# Designing a nanobody against a Colwellia DUF2384 protein

Our target is a DUF2384 domain-containing protein from Colwellia, possibly just one domain of it: MKNDTERLAAITKAAQAFFVNDNKAAKRWLNHPVRGLDNKRPIDMINTDENASIVLNLIGCLDHGMFV

Our starting binder is a nanobody, numbered sequentially along its chain: QVQLQESGGGLVQPGGSLRLSCAASGFTDDILAMGWFRQAPGKEREFVAASLWSGGRTNYADSVKGRFTISTDNAKNTVYLQMNSLNSGDTAVYYCAAATLRSTITRRPSEYDYWGQGTQVTVSS

A model of the two together, with the target as the first chain:
């Protein structure tokens, strides 16, 4: 991922897939503080590849419901 | 701001079925998932099942998989737990819980922000 637009697009696509293409639910999630992101909003985590990867990994964890 | 009320508990014979309901009231816009937990005397509260409030995804404890089904009816602000093939190990107080959009783990009780008072399920021989 190379810029904020591409990182946002990737995170948005992953969130939409998690919510089974419920775009309204995905948007709400992207804009709310999340405990697993140290109370940051996913939308505020698009500024680096590292931050975007943290969000994408978190969505993967939600998808499985399996950690800890 | 969210109130949860369970119903449908009771006494049932082994092999029987019960359907639990949990009515949510108040402000439900920020709910991510609804879950069911249970606690038997002398044991820790354990995860039973969870469902995304928006639908499409569910998760079950291994001990209930194939026997229990969680479902939601958003029009009625209600989540259900259909419990089939009940055995004595299912005897417990069953709690409904709601996790908000800040949550990341649907199996952990600490990730749920609102809790009901519980409904007793007793499976007797």

Every structure and outcome here is computed, with each effect based on how a model rates the predicted interface, and nothing is measured.

## 1. R108L

We begin in the binder's CDR3, where R108 has no consistent contact with the target. For R108L, the model expects binding to hold about level. Leucine finds no partner either, and binder D30 loses contact with target H32. The arginine seems dispensable, but we keep the starting sequence as the working design.

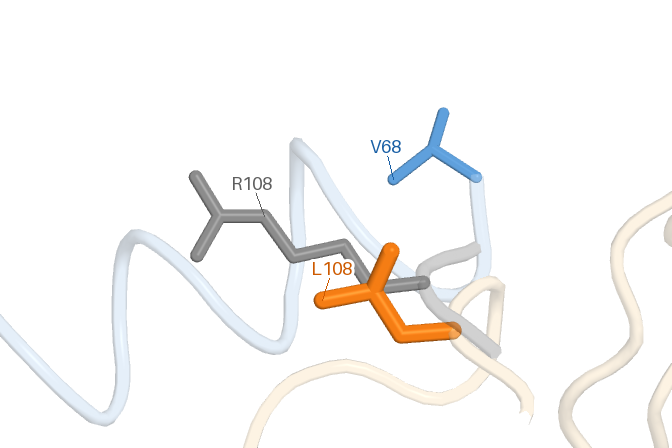
R108L near target V68, with the old side chain gray, the new one orange and target residues blue. The close-ups each come from a single predicted structure, whose polar contacts are dashed; some don't hold up in repeat predictions, and the text doesn't count them.

## 2. D29E and R108K

Next we pair R108K with D29E in CDR1, where the aspartate's backbone hydrogen-bonds to target R28. The predicted binding verdict: much worsened. The model cannot place this mutant with confidence. Both mutations preserve charge, so length or shape may matter, but we cannot tell which mutation is responsible.

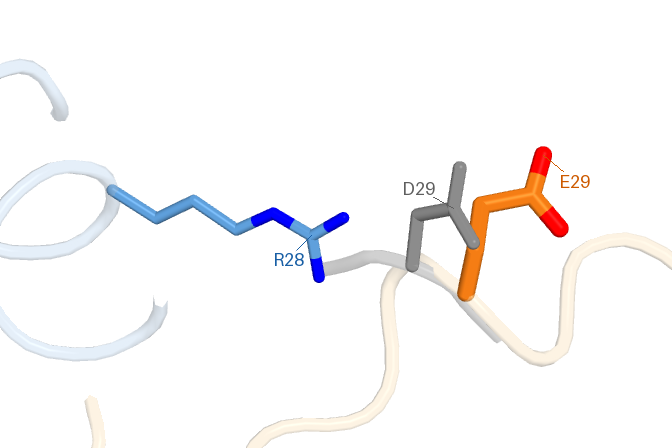
D29E, overlaid on the working design's pose, beside target R28.

## 3. R108N

Through R108N alone, the same noncontacting arginine becomes a small, neutral, polar residue. Predicted affinity falls, and no reliable pose emerges. The contacts don't explain why leucine is tolerated here while asparagine is not.

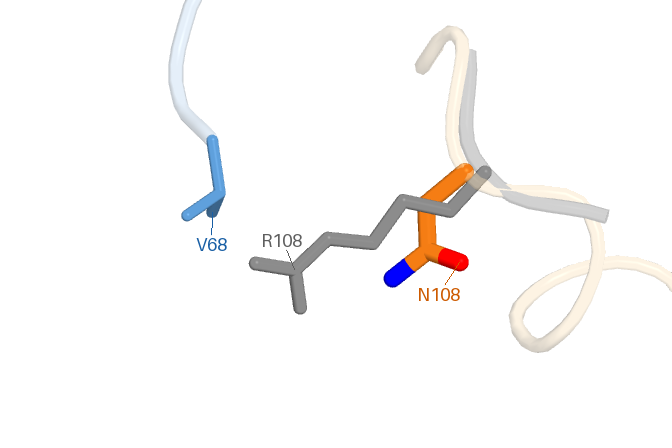
R108N, overlaid on the working design's pose, near target V68.

## 4. D30M and R57Y

Consider D30M with R57Y. Binder D30 rests against target H32 and hydrogen-bonds to it. R57, in CDR2, forms a salt bridge with target D63, lies against F18 and hydrogen-bonds to the backbone of A17 and F18.

Relative to the working design, predicted affinity is sharply lowered, and the pose is uncertain. Methionine is a poor hydrogen-bonding partner and tyrosine cannot form a salt bridge, so either mutation could be costly.

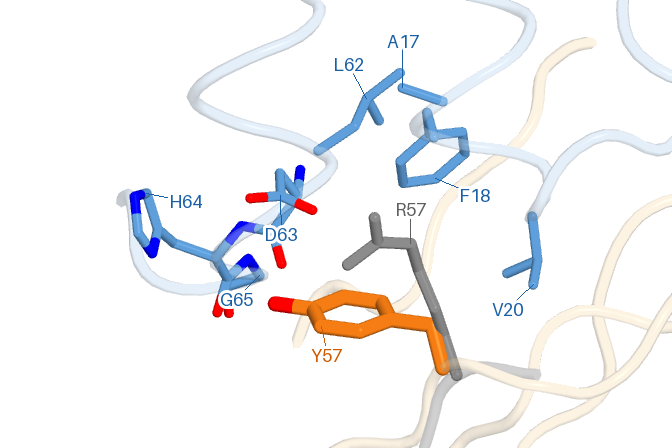
R57Y, overlaid on the working design's pose, with target A17, F18 and D63.

## 5. E111W

E111, in the binder's CDR3, forms a salt bridge with target R35. If you make E111W, predicted binding goes down. The tryptophan leans on target M66 instead, and binder D30 loses contact with target H32. The new hydrophobic contact apparently cannot repay the lost charge pairing.

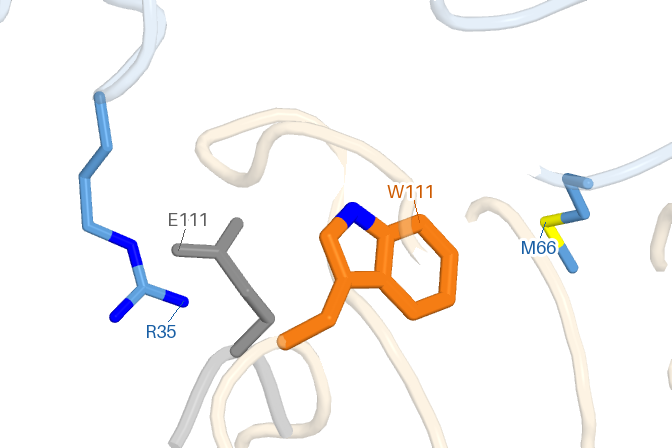
E111W with target R35 and M66.

## 6. S103D and R108V

Binder S103 only grazes target R35 and L62, while R108 has no regular partner. What S103D with R108V does to predicted binding is weaken it greatly. We get no trustworthy pose. Aspartate might be uncomfortable near hydrophobic L62, but the valine could also be responsible.

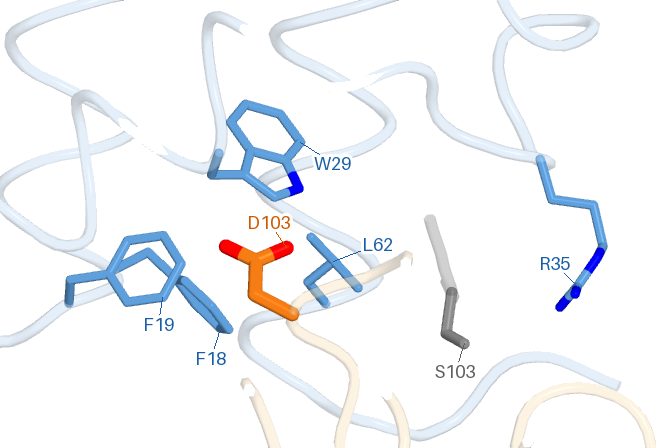
S103D, overlaid on the working design's pose, with target F18, F19, W29, R35 and L62.

## 7. T106I and R108L

Now we change two CDR3 residues, neither in steady contact with the target. For T106I with R108L, the model expects binding to rise.

I106 settles against target M66, while L108 still has no partner and binder D30 loses its hydrogen bond to target H32. Since R108L alone made little difference, the gain probably comes from isoleucine meeting the hydrophobic methionine. We carry both mutations into the working design.

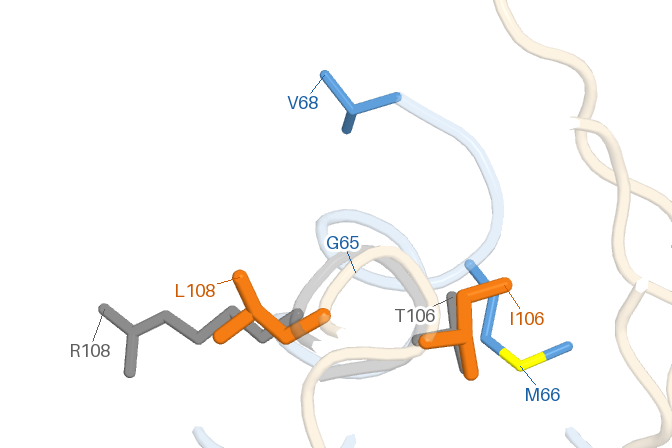
T106I and R108L with target G65, M66 and V68.

## 8. N59W

In the working design, CDR2 residue N59 touches target M66 and hydrogen-bonds to its backbone. The predicted binding verdict for N59W: improved.

Tryptophan reaches target F18 and hydrogen-bonds to the backbone of D63. Binder R107 also engages target G65 and M66, including a backbone hydrogen bond with G65. The benefit may come from the larger nonpolar surface, these neighboring adjustments, or both. We keep W59.

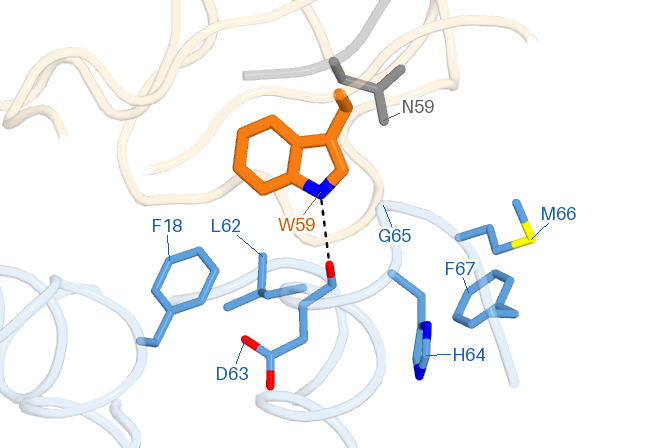
N59W with target F18, D63, G65 and M66.

## 9. I105S

Through I105S, we shrink a CDR3 side chain that lies against target F67. Predicted affinity rises.

The serine just brushes target L62, and binder R57 gains contact with target V20. Meanwhile, binder I106 loses target G65, and R107 loses its G65 hydrogen bond and M66 packing. These contacts don't readily explain the gain, though a smaller residue may let the loop sit more comfortably. S105 joins the working design.

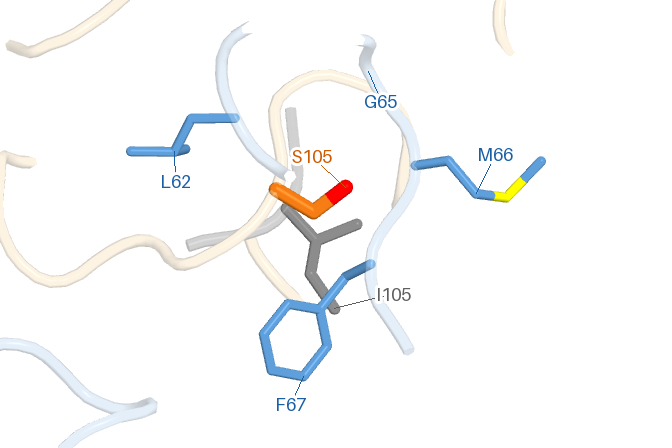
I105S with target L62, G65, M66 and F67.

## 10. R57D

Consider R57D, which reverses the charge of the binder residue that pairs with target D63 and lies against F18 and V20. Predicted affinity is greatly lowered.

Aspartate keeps the V20 contact, loses F18 and puts a negative charge near D63. Attraction likely turns into repulsion. Along with the R57Y mutant, this suggests the site wants a long, positive side chain.

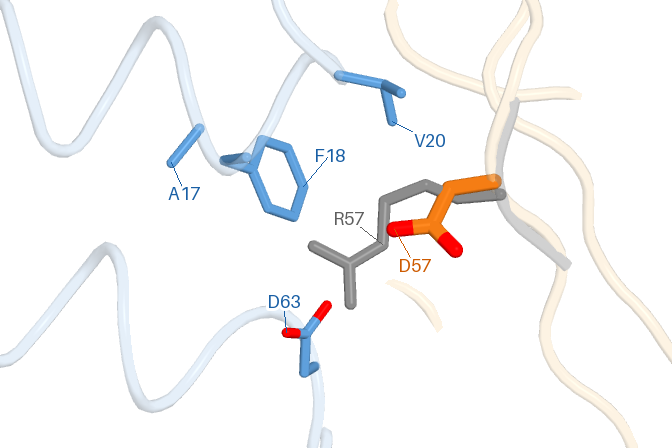
R57D with target A17, F18, V20 and D63.

## 11. W59N and S105N

Binder W59 meets target F18 and the D63 backbone, while S105 skims target L62. If you make W59N and S105N together, predicted binding goes down steeply.

N59 regains its hydrogen bond to the target's M66 backbone and touches M66 and F67. Binder I106 also contacts M66, which N105 hardly reaches. Undoing the helpful N59W probably contributes, but we cannot separate that from S105N.

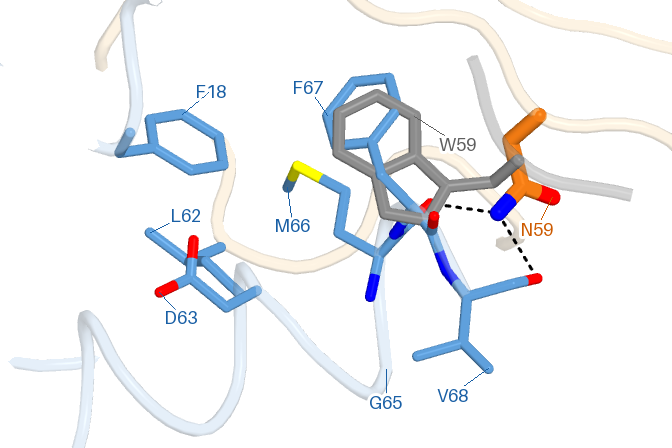
W59N with target F18, D63, M66 and F67.

## 12. D30T and R102L

Binder D30 now makes only glancing contact with target H32. R102, in CDR3, lies along target R35 and shares a backbone hydrogen bond with it, despite their like charges. What D30T with R102L does to predicted binding is weaken it substantially.

The pose shifts. L102 moves onto target F18, F19 and L62 and hydrogen-bonds through its backbone to W29, while T30's backbone bonds to target R28. Binder L101 loses target R28 and W29. Leucine may pull the loop away from R35, although T30 could contribute.

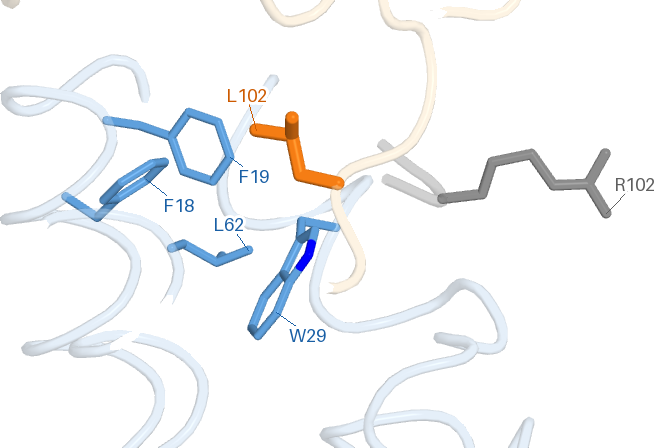
R102L, with the old binder overlaid on the new pose, among target F18, F19, W29 and L62.

## 13. W59L and L101F

Binder L101, in CDR3, nestles against target R28, W29 and H32, while W59 contacts target F18 and the D63 backbone. For W59L with L101F, the model expects binding to rise.

F101 keeps the leucine's partners and adds target F19, which binder L52 gives up. L59 moves onto target G65 and M66. In CDR1, D29 and D30 recover hydrogen bonds to target R28 and H32, respectively. A phenyl ring plausibly suits this aromatic patch, but neither mutation is tested alone. We carry both forward.

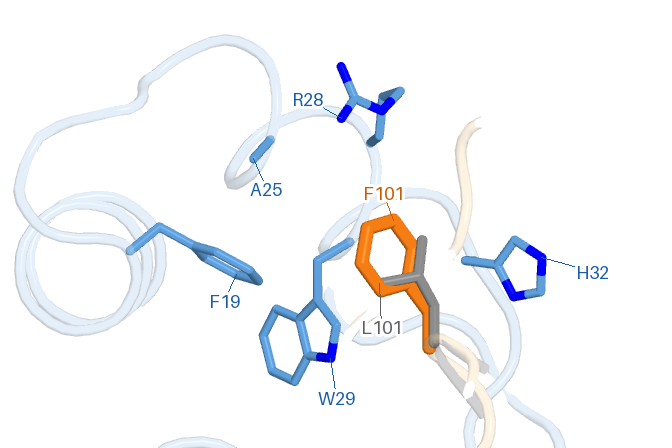
L101F with target F19, R28, W29 and H32.

## 14. L59T and E111A

Here we shorten both L59, which covers target G65 and M66, and E111, which pairs with target R35. The predicted binding verdict for L59T with E111A: much worsened.

Threonine scarcely reaches target M66 and F67, and alanine has no lasting contact. Binder L52 and R57 also lose M66, and R57 loses its hydrogen bond to the target's A17 backbone. Reduced packing and the missing salt bridge could both matter.

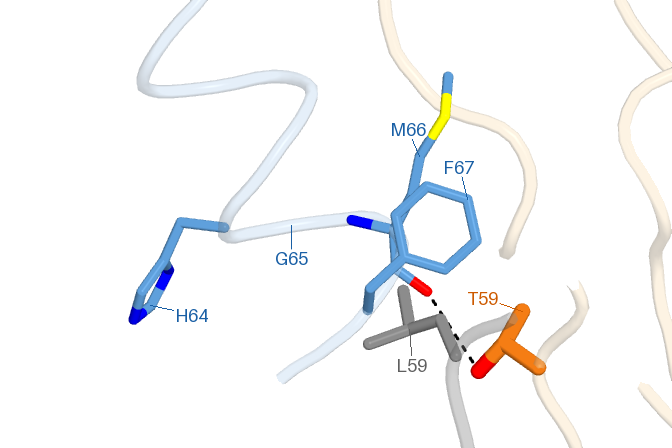
L59T with target H64, G65, M66 and F67.

## 15. L59F

Through L59F alone, we put a ring in place of the leucine against target G65 and M66. Predicted affinity falls.

Phenylalanine contacts target F18 instead. Binder R102 gains target H32, but L52 and R57 again lose M66, and the R57 bond to target A17 disappears. So reaching F18, as tryptophan also does, is not enough. In this setting, leucine seems to fit better with its CDR2 neighbors.

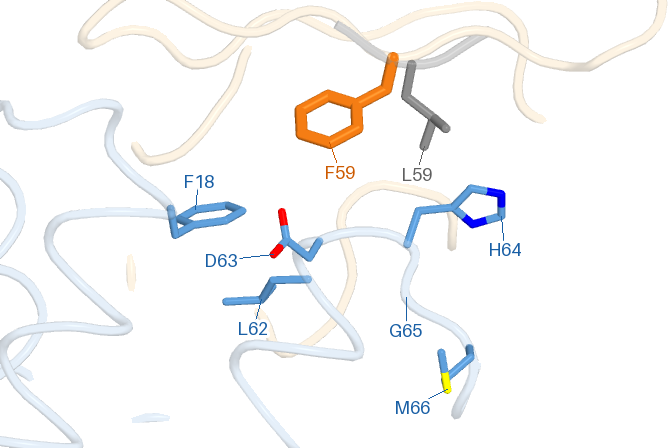
L59F with target F18, G65 and M66.

## 16. R102G and E111L

Consider R102G with E111L. Both original residues hold target R35, R102 through packing and a backbone hydrogen bond, and E111 through charge. Predicted affinity is sharply lowered.

G102 merely skims the target loop from H32 to R35, and L111 hardly meets R35. Binder T104 loses target R35 and G36, though L52 regains target F19. The grip on this loop probably loosens, but we cannot divide the cost between the mutations.

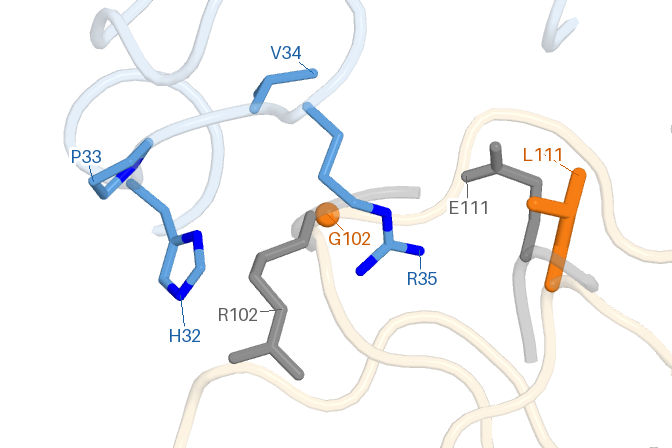
R102G and E111L with target H32, P33, V34 and R35.

## 17. T104P

T104, in the binder's CDR3, sits against target R35, G36 and L58. If you make T104P, predicted binding goes down a long way.

Proline keeps only G36. Binder R107 gains a hydrogen bond to the target's G65 backbone, but L52 and R57 lose target M66, and binder T58 loses its backbone bond with target F67. Proline's rigid ring may reshape CDR3 enough to disturb how CDR2 sits.

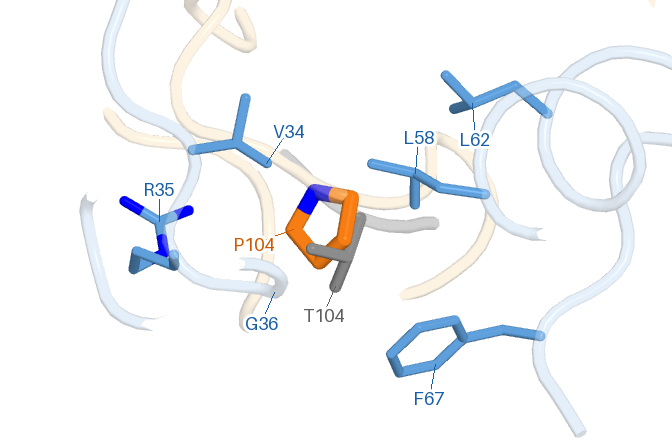
T104P with target R35, G36, L58 and F67.

## What this target wants

Our best design is mutant 13, which differs from the start by N59L, L101F, I105S, T106I and R108L. Its interface is modelled with confidence, and it is predicted to bind far better than the starting nanobody.

Here is its sequence: QVQLQESGGGLVQPGGSLRLSCAASGFTDDILAMGWFRQAPGKEREFVAASLWSGGRTLYADSVKGRFTISTDNAKNTVYLQMNSLNSGDTAVYYCAAATFRSTSIRLPSEYDYWGQGTQVTVSS

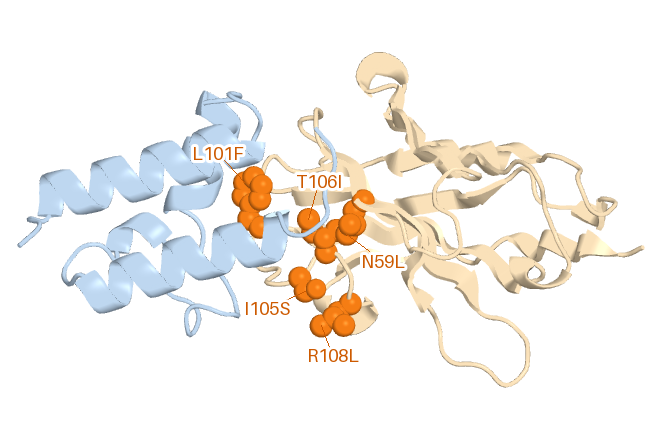
The final complex, with the target pale blue, the binder pale orange and side chains that differ from the start as orange spheres.

The predictions favor charge pairing at two sites. Binder R57 meets target D63 while reaching the A17 and F18 backbone. Binder E111 and D113 pair with target R35, supported by R102 and T104 lying against it.

They also favor well-fitted hydrophobic side chains. Binder F101 sits among target F19, R28, W29 and H32, with L32 and L52 covering F18. Binder L52, L59 and I106 gather around target M66. At the edges, binder D29 and D30 hydrogen-bond to target R28 and H32, and T58 pairs with the target's F67 backbone. A small serine is preferred to isoleucine at binder position 105.

In the binder, the predictions argue against a negative charge at 57, removing the acid at 111, proline at 104, and phenylalanine in place of L59. Replacing R102 also looks risky, though it is only tested alongside other mutations. Even position 108, with no steady target contact, calls for care: the model tolerates leucine there but disfavors asparagine.